# Nanobody substitutions against a carboxymuconolactone decarboxylase family protein

The target was a carboxymuconolactone decarboxylase family protein from Chengkuizengella sp. 2205SS18-9.

Target sequence: MLDLSTELSGVFNQFYEKTIEGESLSEKEKVVAILTAATILGDKDTLKNIVISAKQLGFTNEQLGQINGITIAIRGQHLKNQFHVKVENKQANSCCQ

Starting nanobody, numbered sequentially rather than by an antibody scheme: QVQLVESGGGLVQAGGSLRLSCTASGRTSKIYAMAWFRQAPGKEREFLATVSRFGLQIYYMDSVKGRFTISRDKGKNTVYLQMDSLKPEDTAVYYCTAREAGGEEYQYWGQGTQVTVSS

The predicted pose of the binder on its target:
């Protein structure tokens, strides 16, 4: 509902566009960042459009797969760490329970 | 300086389709978004659709949403307008435009291409 405020919407749009146009990252680096963010957010429209732009910049399917795979691997590692359960083998052995 | 050249206009029957193209040349690295406008005789210029870099921002005017599709090929510095289900009221001069990031208005304009839809 930010669009109800013309001023705040305008400030956000300037931030958004200036960030995308920033020169500290190359065009390919920007694609990687946008693709990763869109994947995490589940933003299907941005994903569709950024894949098109990536191909136009010369990304291969293998490269796009690896970028996505890195995202999956990091999310998977986070999930694995959330369910870590400590098992007291020495205490279970001494109690036979 | 950015130069914009439209092509693909012409005469088409109602219900038909037409694809407009616009190629940018010059300092094209400064272009953040490209857009299509049109102007019918005796009317004000009308915004139709825009597409930004990486396709991150795509917007359509309600009157053309679902009938017109904007797309961009960055490798060719080209923007397209696919126009389907054309109506006689779509008759106008169509202008390709472009703007820089953070700008308030579209700074660069093509010469326009005529689209005429006969009934």
């Amino acid at each position: 509902m930010l669009d109800l405020s013309t001023e705040l919407s305008g400030v956000f749009n300037q931030f958004y566009e200036k960030t995308i146009e920033g020169e500290s990252l190359s065009e390919k680096e920007k694609v990687v960042a946008i693709l990763t963010a869109a994947t995490i957010l589940g933003d299907k429209d941005t994903l569709k459009n950024i894949v098109i732009s990536a191909k136009q910049l010369g990304f291969t399917n293998e490269q796009l797969g690896q970028i996505n795979g890195i995202t999956i691997a990091i999310r998977g590692q986070h999930l694995k760490n959330q369910f870590h359960v400590k098992v007291e083998n020495k205490q279970a052995n001494s109690c036979c329970q | 300086q950015v130069q914009l050249v439209e092509s693909g206009g012409g005469l088409v029957q109602a219900g038909g389709s037409l694809r407009l193209s616009c190629t940018a040349s010059g300092r094209t690295s400064k272009i953040y978004a490209m857009a299509w406008f049109r102007q019918a005789p005796g009317k004000e210029r009308e915004f139709l659709a825009t597409v930004s870099r990486f396709g991150l921002q795509i917007y359509y005017m309600d009157s053309v949403k679902g009938r017109f599709t904007i797309s961009r090929d960055k490798g060719k510095n080209t923007v397209y307008l696919q126009m389907d289900s054309l109506k006689p009221e779509d008759t106008a001069v169509y202008y390709c435009t472009a703007r820089e990031a953070g700008g308030e208005e579209y700074q660069y304009w093509g010469q326009g291409t005529q689209v005429t839809v006969s009934s």

All structures were predicted, and every binding outcome was computed from them rather than measured.

## 1. Binder positions 32 and 54

Proline in place of Tyr32 and methionine in place of Phe54 made predicted binding far weaker than in the starting design, the first reference. Tyr32 in CDR1 had rested against target Glu17, Ile20 and Glu21, while Phe54 in CDR2 had lain among target Ile20, Lys30, Val31, Ile34, Ile50 and Ser53. With both rings gone, the variant could not be placed reliably. Neither substitution was kept.

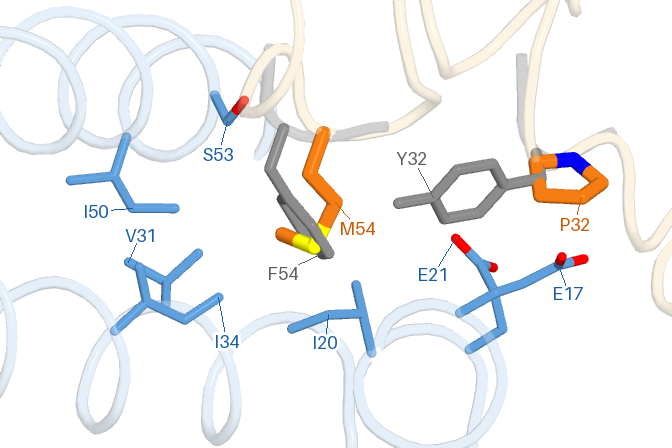
Proline for Tyr32 and methionine for Phe54 near target Glu17, Ile20, Glu21 and Ile34, with old side chains gray, new ones orange and target residues blue. Throughout, dashed lines are the polar contacts of just the one model drawn; the text counts only contacts that most of the models share.

## 2. Binder positions 56 and 101

With phenylalanine in place of Leu56 and tyrosine in place of Ala101, the nanobody was far less likely to bind, by the model. Leu56 in CDR2 had touched target Tyr16, Ile20 and Ile34, and Ala101 in CDR3 had sat against target Glu17 and Glu21. Either larger side chain may have crowded the interface, but no dependable complex emerged to show this. Both were dropped.

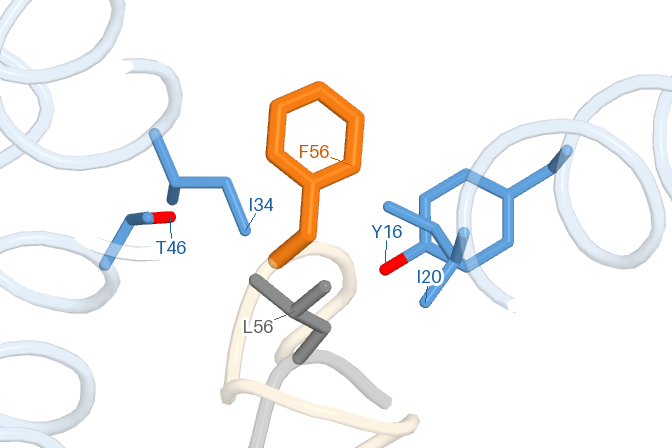
Phenylalanine for Leu56, with target Tyr16, Ile20, Ile34 and Thr46.

## 3. Binder positions 32 and 99

A variant with leucine in place of Tyr32 and lysine in place of Arg99 ranked far lower and was discarded. Arg99 in CDR3 had formed a salt bridge with target Glu17, which Tyr32 also touched. Lysine retained the charge but lacked arginine's broad hydrogen-bonding group, and leucine lacked the ring. The binding orientation was uncertain, and the two effects could not be separated.

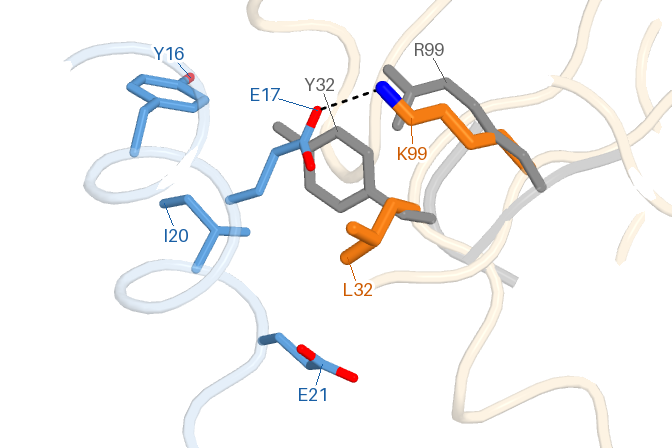
Leucine for Tyr32 and lysine for Arg99, with target Tyr16, Glu17, Ile20 and Glu21.

## 4. Binder positions 32 and 102

Glycine in place of Tyr32, together with alanine in place of Gly102, was predicted to weaken binding greatly. The first removed a contacting side chain altogether. The second restricted a stretch of CDR3 whose backbone had hydrogen-bonded to target Glu17. Either could have disturbed recognition of this glutamate, although no reliable arrangement was obtained. The reference stood.

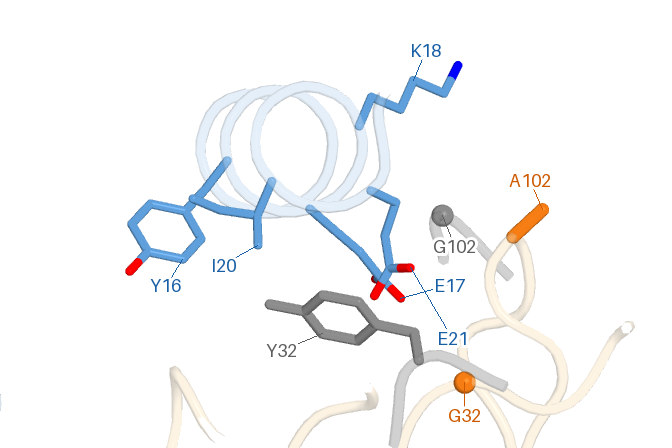
Glycine for Tyr32 and alanine for Gly102, with target Glu17, Lys18, Ile20 and Glu21.

## 5. Binder position 55

Histidine in place of Gly55 gave higher predicted affinity. Glycine had offered only a backbone hydrogen bond to target Asn49. Histidine preserved it, packed against target Asn49 and Ile52, and added a hydrogen bond to target Ser53. Its flat, polar ring apparently suited this mixed polar and nonpolar patch of helix. The variant became the reference.

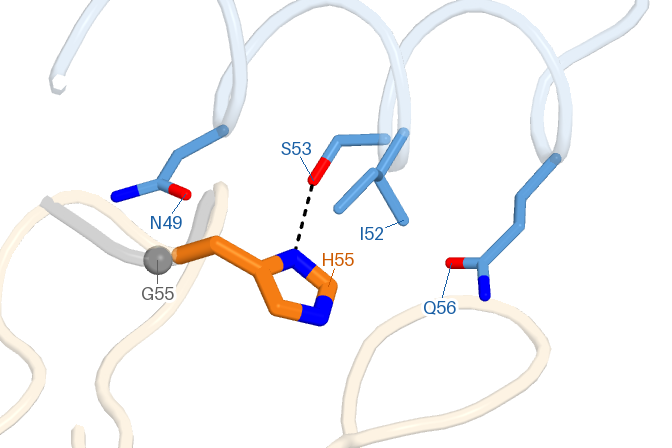
Histidine for Gly55, with target Asn49, Ile52, Ser53 and Gln56.

## 6. Binder positions 31 and 102

Predicted binding was much weaker with leucine in place of Ile31 and proline in place of Gly102. Ile31 in CDR1 had only grazed target Glu21, whereas the Gly102 backbone had bonded to target Glu17. Proline lacks an amide hydrogen and stiffens a loop, making it the likelier cause, though it was not tested alone and the complex was poorly defined. Neither change was retained.

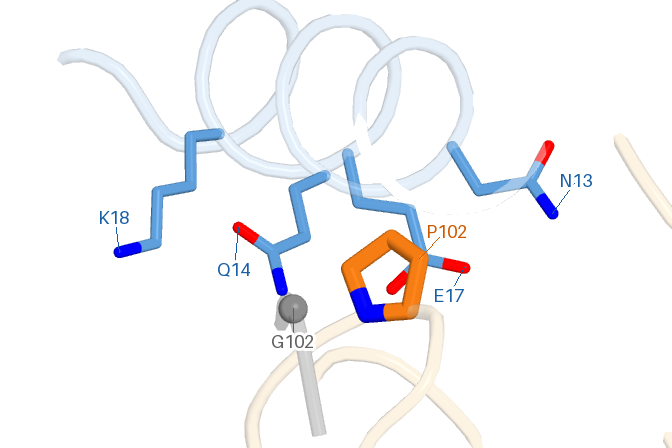
Proline for Gly102, overlaid on the earlier design's pose, with target Asn13, Gln14, Glu17 and Lys18.

## 7. Binder positions 53 and 54

Tyrosine in place of Arg53 and leucine in place of Phe54 were predicted to strengthen binding. Arg53 in CDR2 had formed salt bridges with target Glu21 and Glu27 but lay near the like charge of target Lys30. Tyr53 packed against target Ile20, Glu21 and Glu27 and hydrogen-bonded to both Glu27 and Lys30, plausibly relieving that repulsion.

Leu54 covered less hydrophobic surface than phenylalanine, keeping contact with target Lys30 and Ser53 and a backbone bond to the latter. Binder Ile58 also gained contact with target Asn49, while Tyr32 lost target Glu21. The gain could not be assigned to one substitution, and both entered the reference.

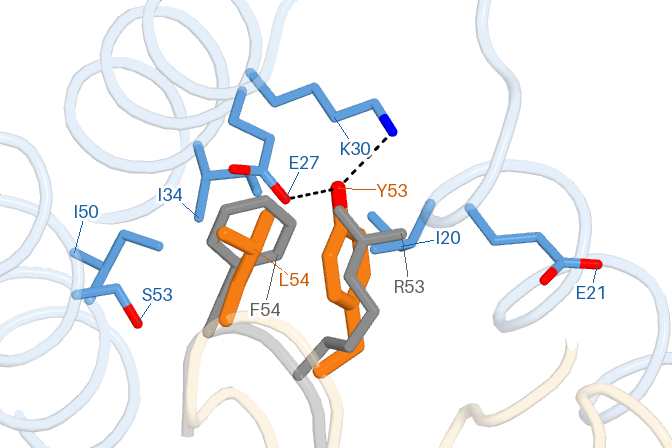
Tyrosine for Arg53 and leucine for Phe54, with target Ile20, Glu21, Glu27, Lys30 and Ser53.

## 8. Binder positions 29 and 56

Alanine in place of Ser29 and phenylalanine in place of Leu56 lowered predicted affinity sharply. Position 29 in CDR1 lost only a marginal contact with target Glu21. Phe56 reached target Tyr16 and Thr46 as well as Ile20 and Ile34, but binder His55 lost its backbone bond to target Asn49. The larger ring may have displaced CDR2 despite touching more of the target. The pair was rejected.

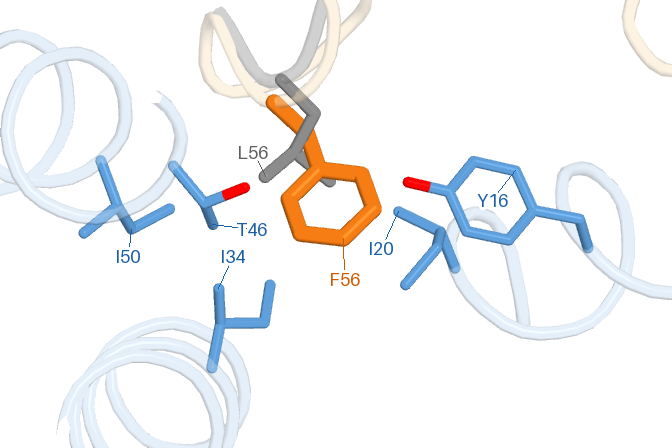
Phenylalanine for Leu56, with target Tyr16, Ile20, Ile34, Thr46 and Ile50.

## 9. Binder position 30

Valine in place of the binder's Lys30 left predicted binding essentially unchanged. This CDR1 lysine had made no consistent contact, and valine merely brushed target Glu21. The position appeared too peripheral for the lost charge to matter, and the reference kept its lysine.

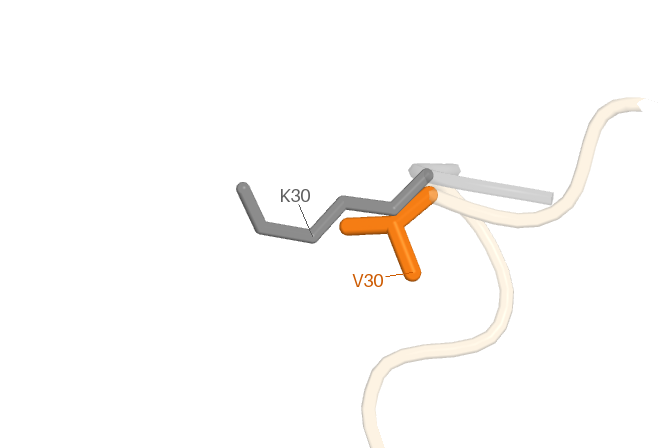
Valine for binder Lys30, with no target residue near enough to be drawn.

## 10. Binder positions 53 and 56

Arginine in place of Tyr53, combined with phenylalanine in place of Leu56, ranked far below the reference. Arginine recovered a salt bridge with target Glu27, but gave up tyrosine's packing and again approached the positive target Lys30. Phe56 once more extended to target Tyr16 and Thr46. Repulsion, crowding or both could have been responsible, and neither substitution was adopted.

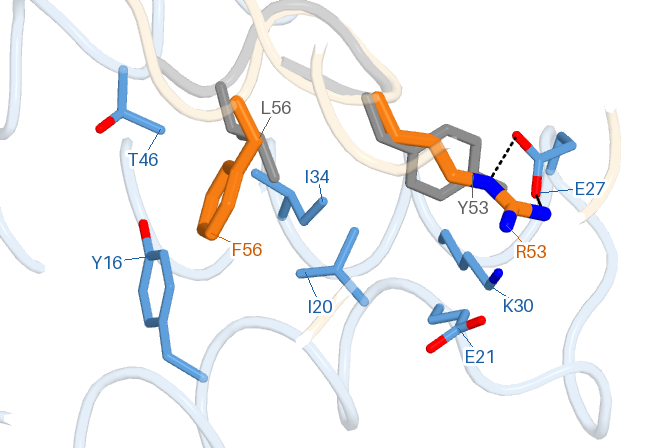
Arginine for Tyr53 and phenylalanine for Leu56, with target Tyr16, Ile20, Glu27, Lys30 and Ile34.

## 11. Binder positions 53 and 99

By the model, a variant with histidine in place of Tyr53 and methionine in place of Arg99 was less likely to bind. His53 still packed against target Ile20 and Glu21 and hydrogen-bonded to Glu21 and Glu27, but the shorter side chain made no bond to target Lys30. Uncharged Met99 scarcely reached target Glu17, so that salt bridge disappeared. Either loss could explain the decline, and the reference was retained.

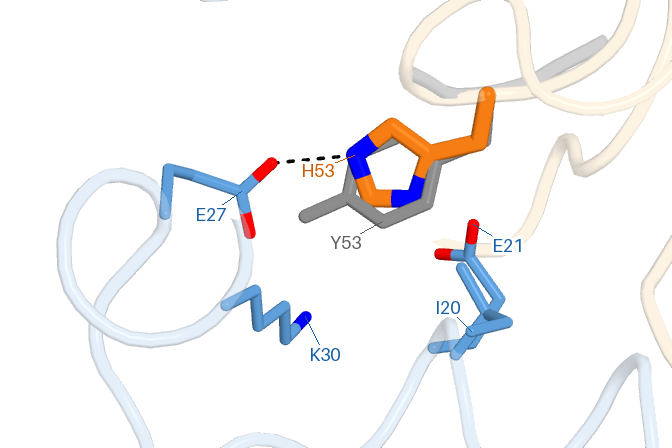
Histidine for Tyr53, with target Ile20, Glu21, Glu27 and Lys30.

## 12. Binder position 107

With proline in place of Gln107, the variant ranked about level with the reference. Neither residue made lasting target contact from this CDR3 position. Binder His55 lost a backbone bond to target Ser53, and framework Lys74 lost contact with target Leu57, at no evident cost. The reference did not change.

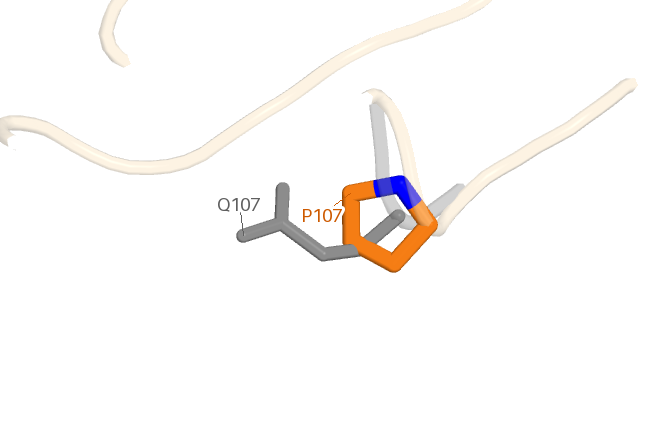
Proline for Gln107, with no target residue close enough to appear.

## 13. Binder position 54

Alanine in place of Leu54 made predicted binding far weaker. Leucine had packed against target Lys30 and Ser53, and with only a methyl group remaining, the model found no convincing placement for the nanobody. Since phenylalanine had also supported a defined complex, this site appeared to need hydrophobic bulk. Leu54 stayed.

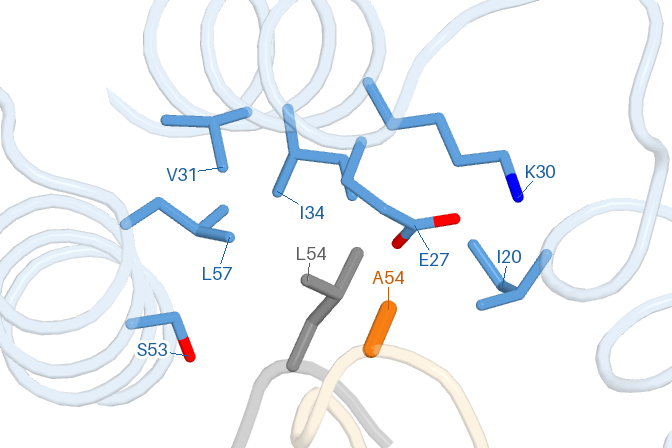
Alanine for Leu54, with target Lys30, Val31, Ile34, Ser53 and Leu57.

## 14. Binder positions 53 and 55

Predicted affinity was much lower with arginine in place of Tyr53 and glycine in place of His55. Arg53 paired with target Glu27 but again sat near target Lys30. Gly55 kept only the backbone bond to target Asn49, forfeiting histidine's packing and its bonds to target Ser53, and binder Ile58 also lost contact with Asn49. CDR2 thus appeared to loosen on two target helices at once. Both reversions were discarded.

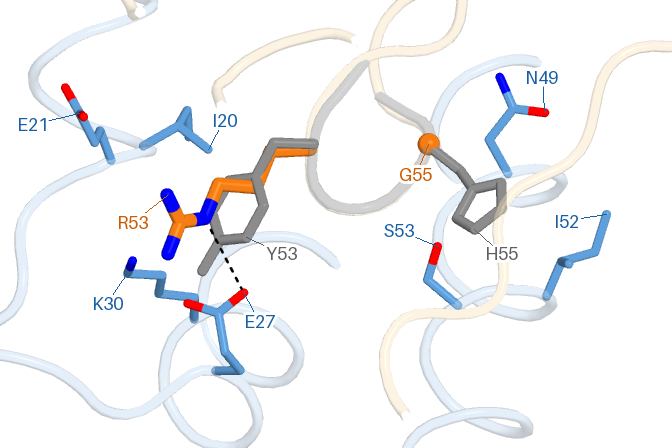
Arginine for Tyr53 and glycine for His55, with target Glu27, Lys30, Asn49, Ile52 and Ser53.

## 15. Binder positions 53 and 99

Lysine in place of Tyr53 and tyrosine in place of Arg99 were predicted to weaken binding severely. Lys53 formed salt bridges with target Glu21 and Glu27 but, like arginine, brought positive charge near target Lys30. Tyr99 packed against and hydrogen-bonded to target Glu17 without pairing its charge. The new interactions apparently did not make up for the repulsion, the lost salt bridge or both. The variant was set aside.

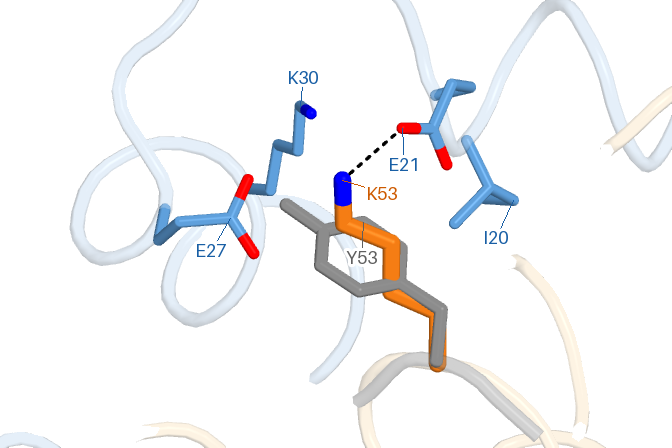
Lysine for Tyr53, with target Ile20, Glu21, Glu27 and Lys30.

## 16. Binder position 55

Glycine in place of His55, on its own, ranked lower. The backbone bond to target Asn49 survived, but packing against Asn49 and Ile52 and the bonds to target Ser53 were lost, as was Leu54's packing against Ser53. This supported a direct contribution from histidine, which was kept. The decline was smaller than in variant 14, suggesting that Arg53 had added a penalty there.

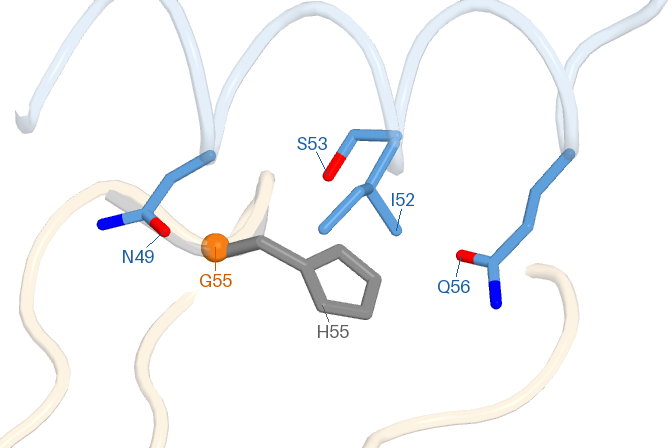
Glycine for His55, with target Asn49, Ile52, Ser53 and Gln56.

## 17. Binder positions 57 and 107

Predicted binding was stronger with lysine in place of Gln57 and proline in place of Gln107. Gln57 in CDR2 had lightly touched target Glu17, and neither new residue held a persistent contact, so the contacts did not explain the gain. Proline alone had been neutral in variant 12, which pointed to Lys57 or to the combination. Both were carried into the reference.

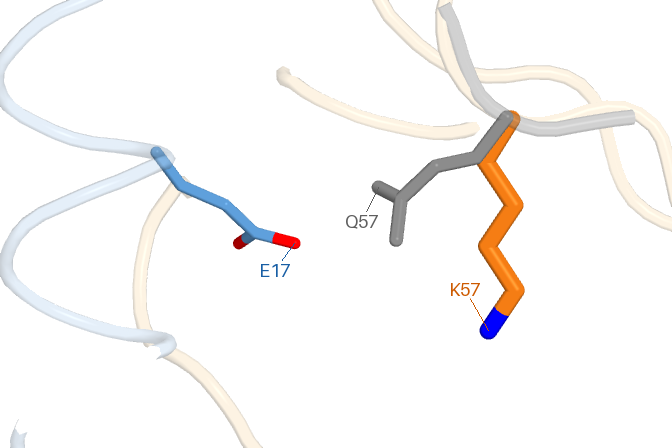
Lysine for Gln57, with target Glu17.

## 18. Binder positions 54 and 55

Phenylalanine in place of Leu54 and glycine in place of His55 gave lower predicted affinity. Phe54 regained contact with target Val31, Ile34 and Ile50, and binder Lys30 formed a salt bridge with target Glu21. Gly55, however, lost histidine's contacts with target Asn49, Ile52 and Ser53. Glycine alone had caused a comparable decline, so there was no clear evidence against phenylalanine itself. Neither was kept.

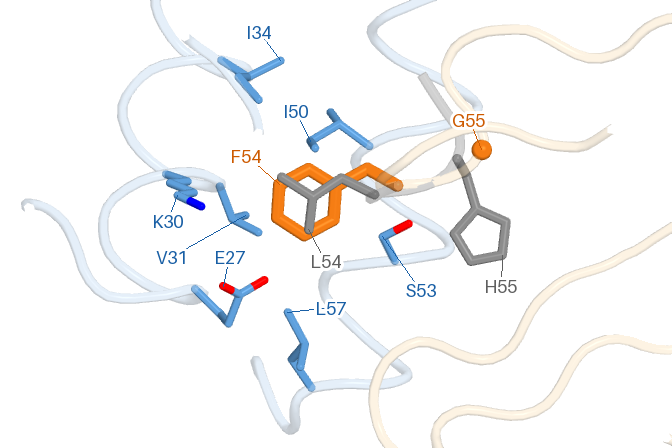
Phenylalanine for Leu54 and glycine for His55, with target Lys30, Val31, Ile34, Ile50 and Ser53.

## 19. Binder position 32

With glutamate in place of Tyr32, the nanobody was much less likely to bind, by the model, and had no well-defined position on the target. Tyrosine had packed against target Glu17. Glutamate removed the ring and probably set a negative charge against target Glu17 and nearby Glu21. Tyr32 was retained.

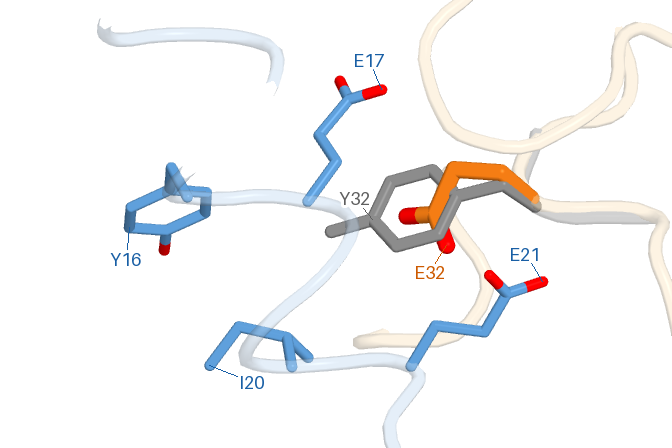
Glutamate for Tyr32, overlaid on the earlier design's pose, with target Tyr16, Glu17, Ile20 and Glu21.

## Final design and target preferences

Variant 17 was the best overall, ranking far above the starting design with a confidently predicted interface. It carried Tyr53, Leu54, His55, Lys57 and Pro107.

Final sequence: QVQLVESGGGLVQAGGSLRLSCTASGRTSKIYAMAWFRQAPGKEREFLATVSYLHLKIYYMDSVKGRFTISRDKGKNTVYLQMDSLKPEDTAVYYCTAREAGGEEYPYWGQGTQVTVSS

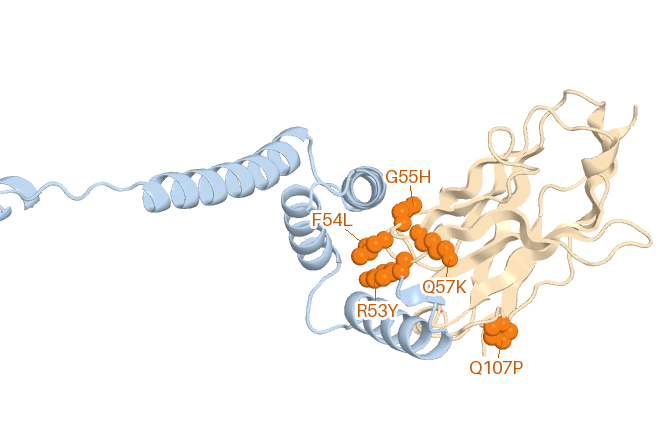
The final complex, with the target pale blue, the binder pale orange and side chains that differ from the start as orange spheres.

The predictions favored an interface centered on CDR2. Binder position 53 suited a neutral aromatic residue able to hydrogen-bond to both target Glu27 and Lys30. Position 54 needed a sizable hydrophobic side chain, and position 55 preferred histidine against target Asn49, Ile52 and Ser53. Leu56 covered target Ile20 and Ile34, while framework Arg72 and Lys74 met target Gln56. Around target Glu17, the favored arrangement comprised an aromatic Tyr32, a positive Arg99, a small Ala101 and a flexible Gly102, although the last three were changed only in pairs. Lys57 and Pro107 helped together for unclear reasons.

The predictions argued against glutamate at binder position 32, alanine at 54 and glycine at 55. On evidence from paired substitutions, they also disfavored positive charge at 53 and phenylalanine at 56. Added packing or salt bridges did not by themselves raise predicted affinity, and the model favored side chains that matched the size of each site and the charges of all its neighbors.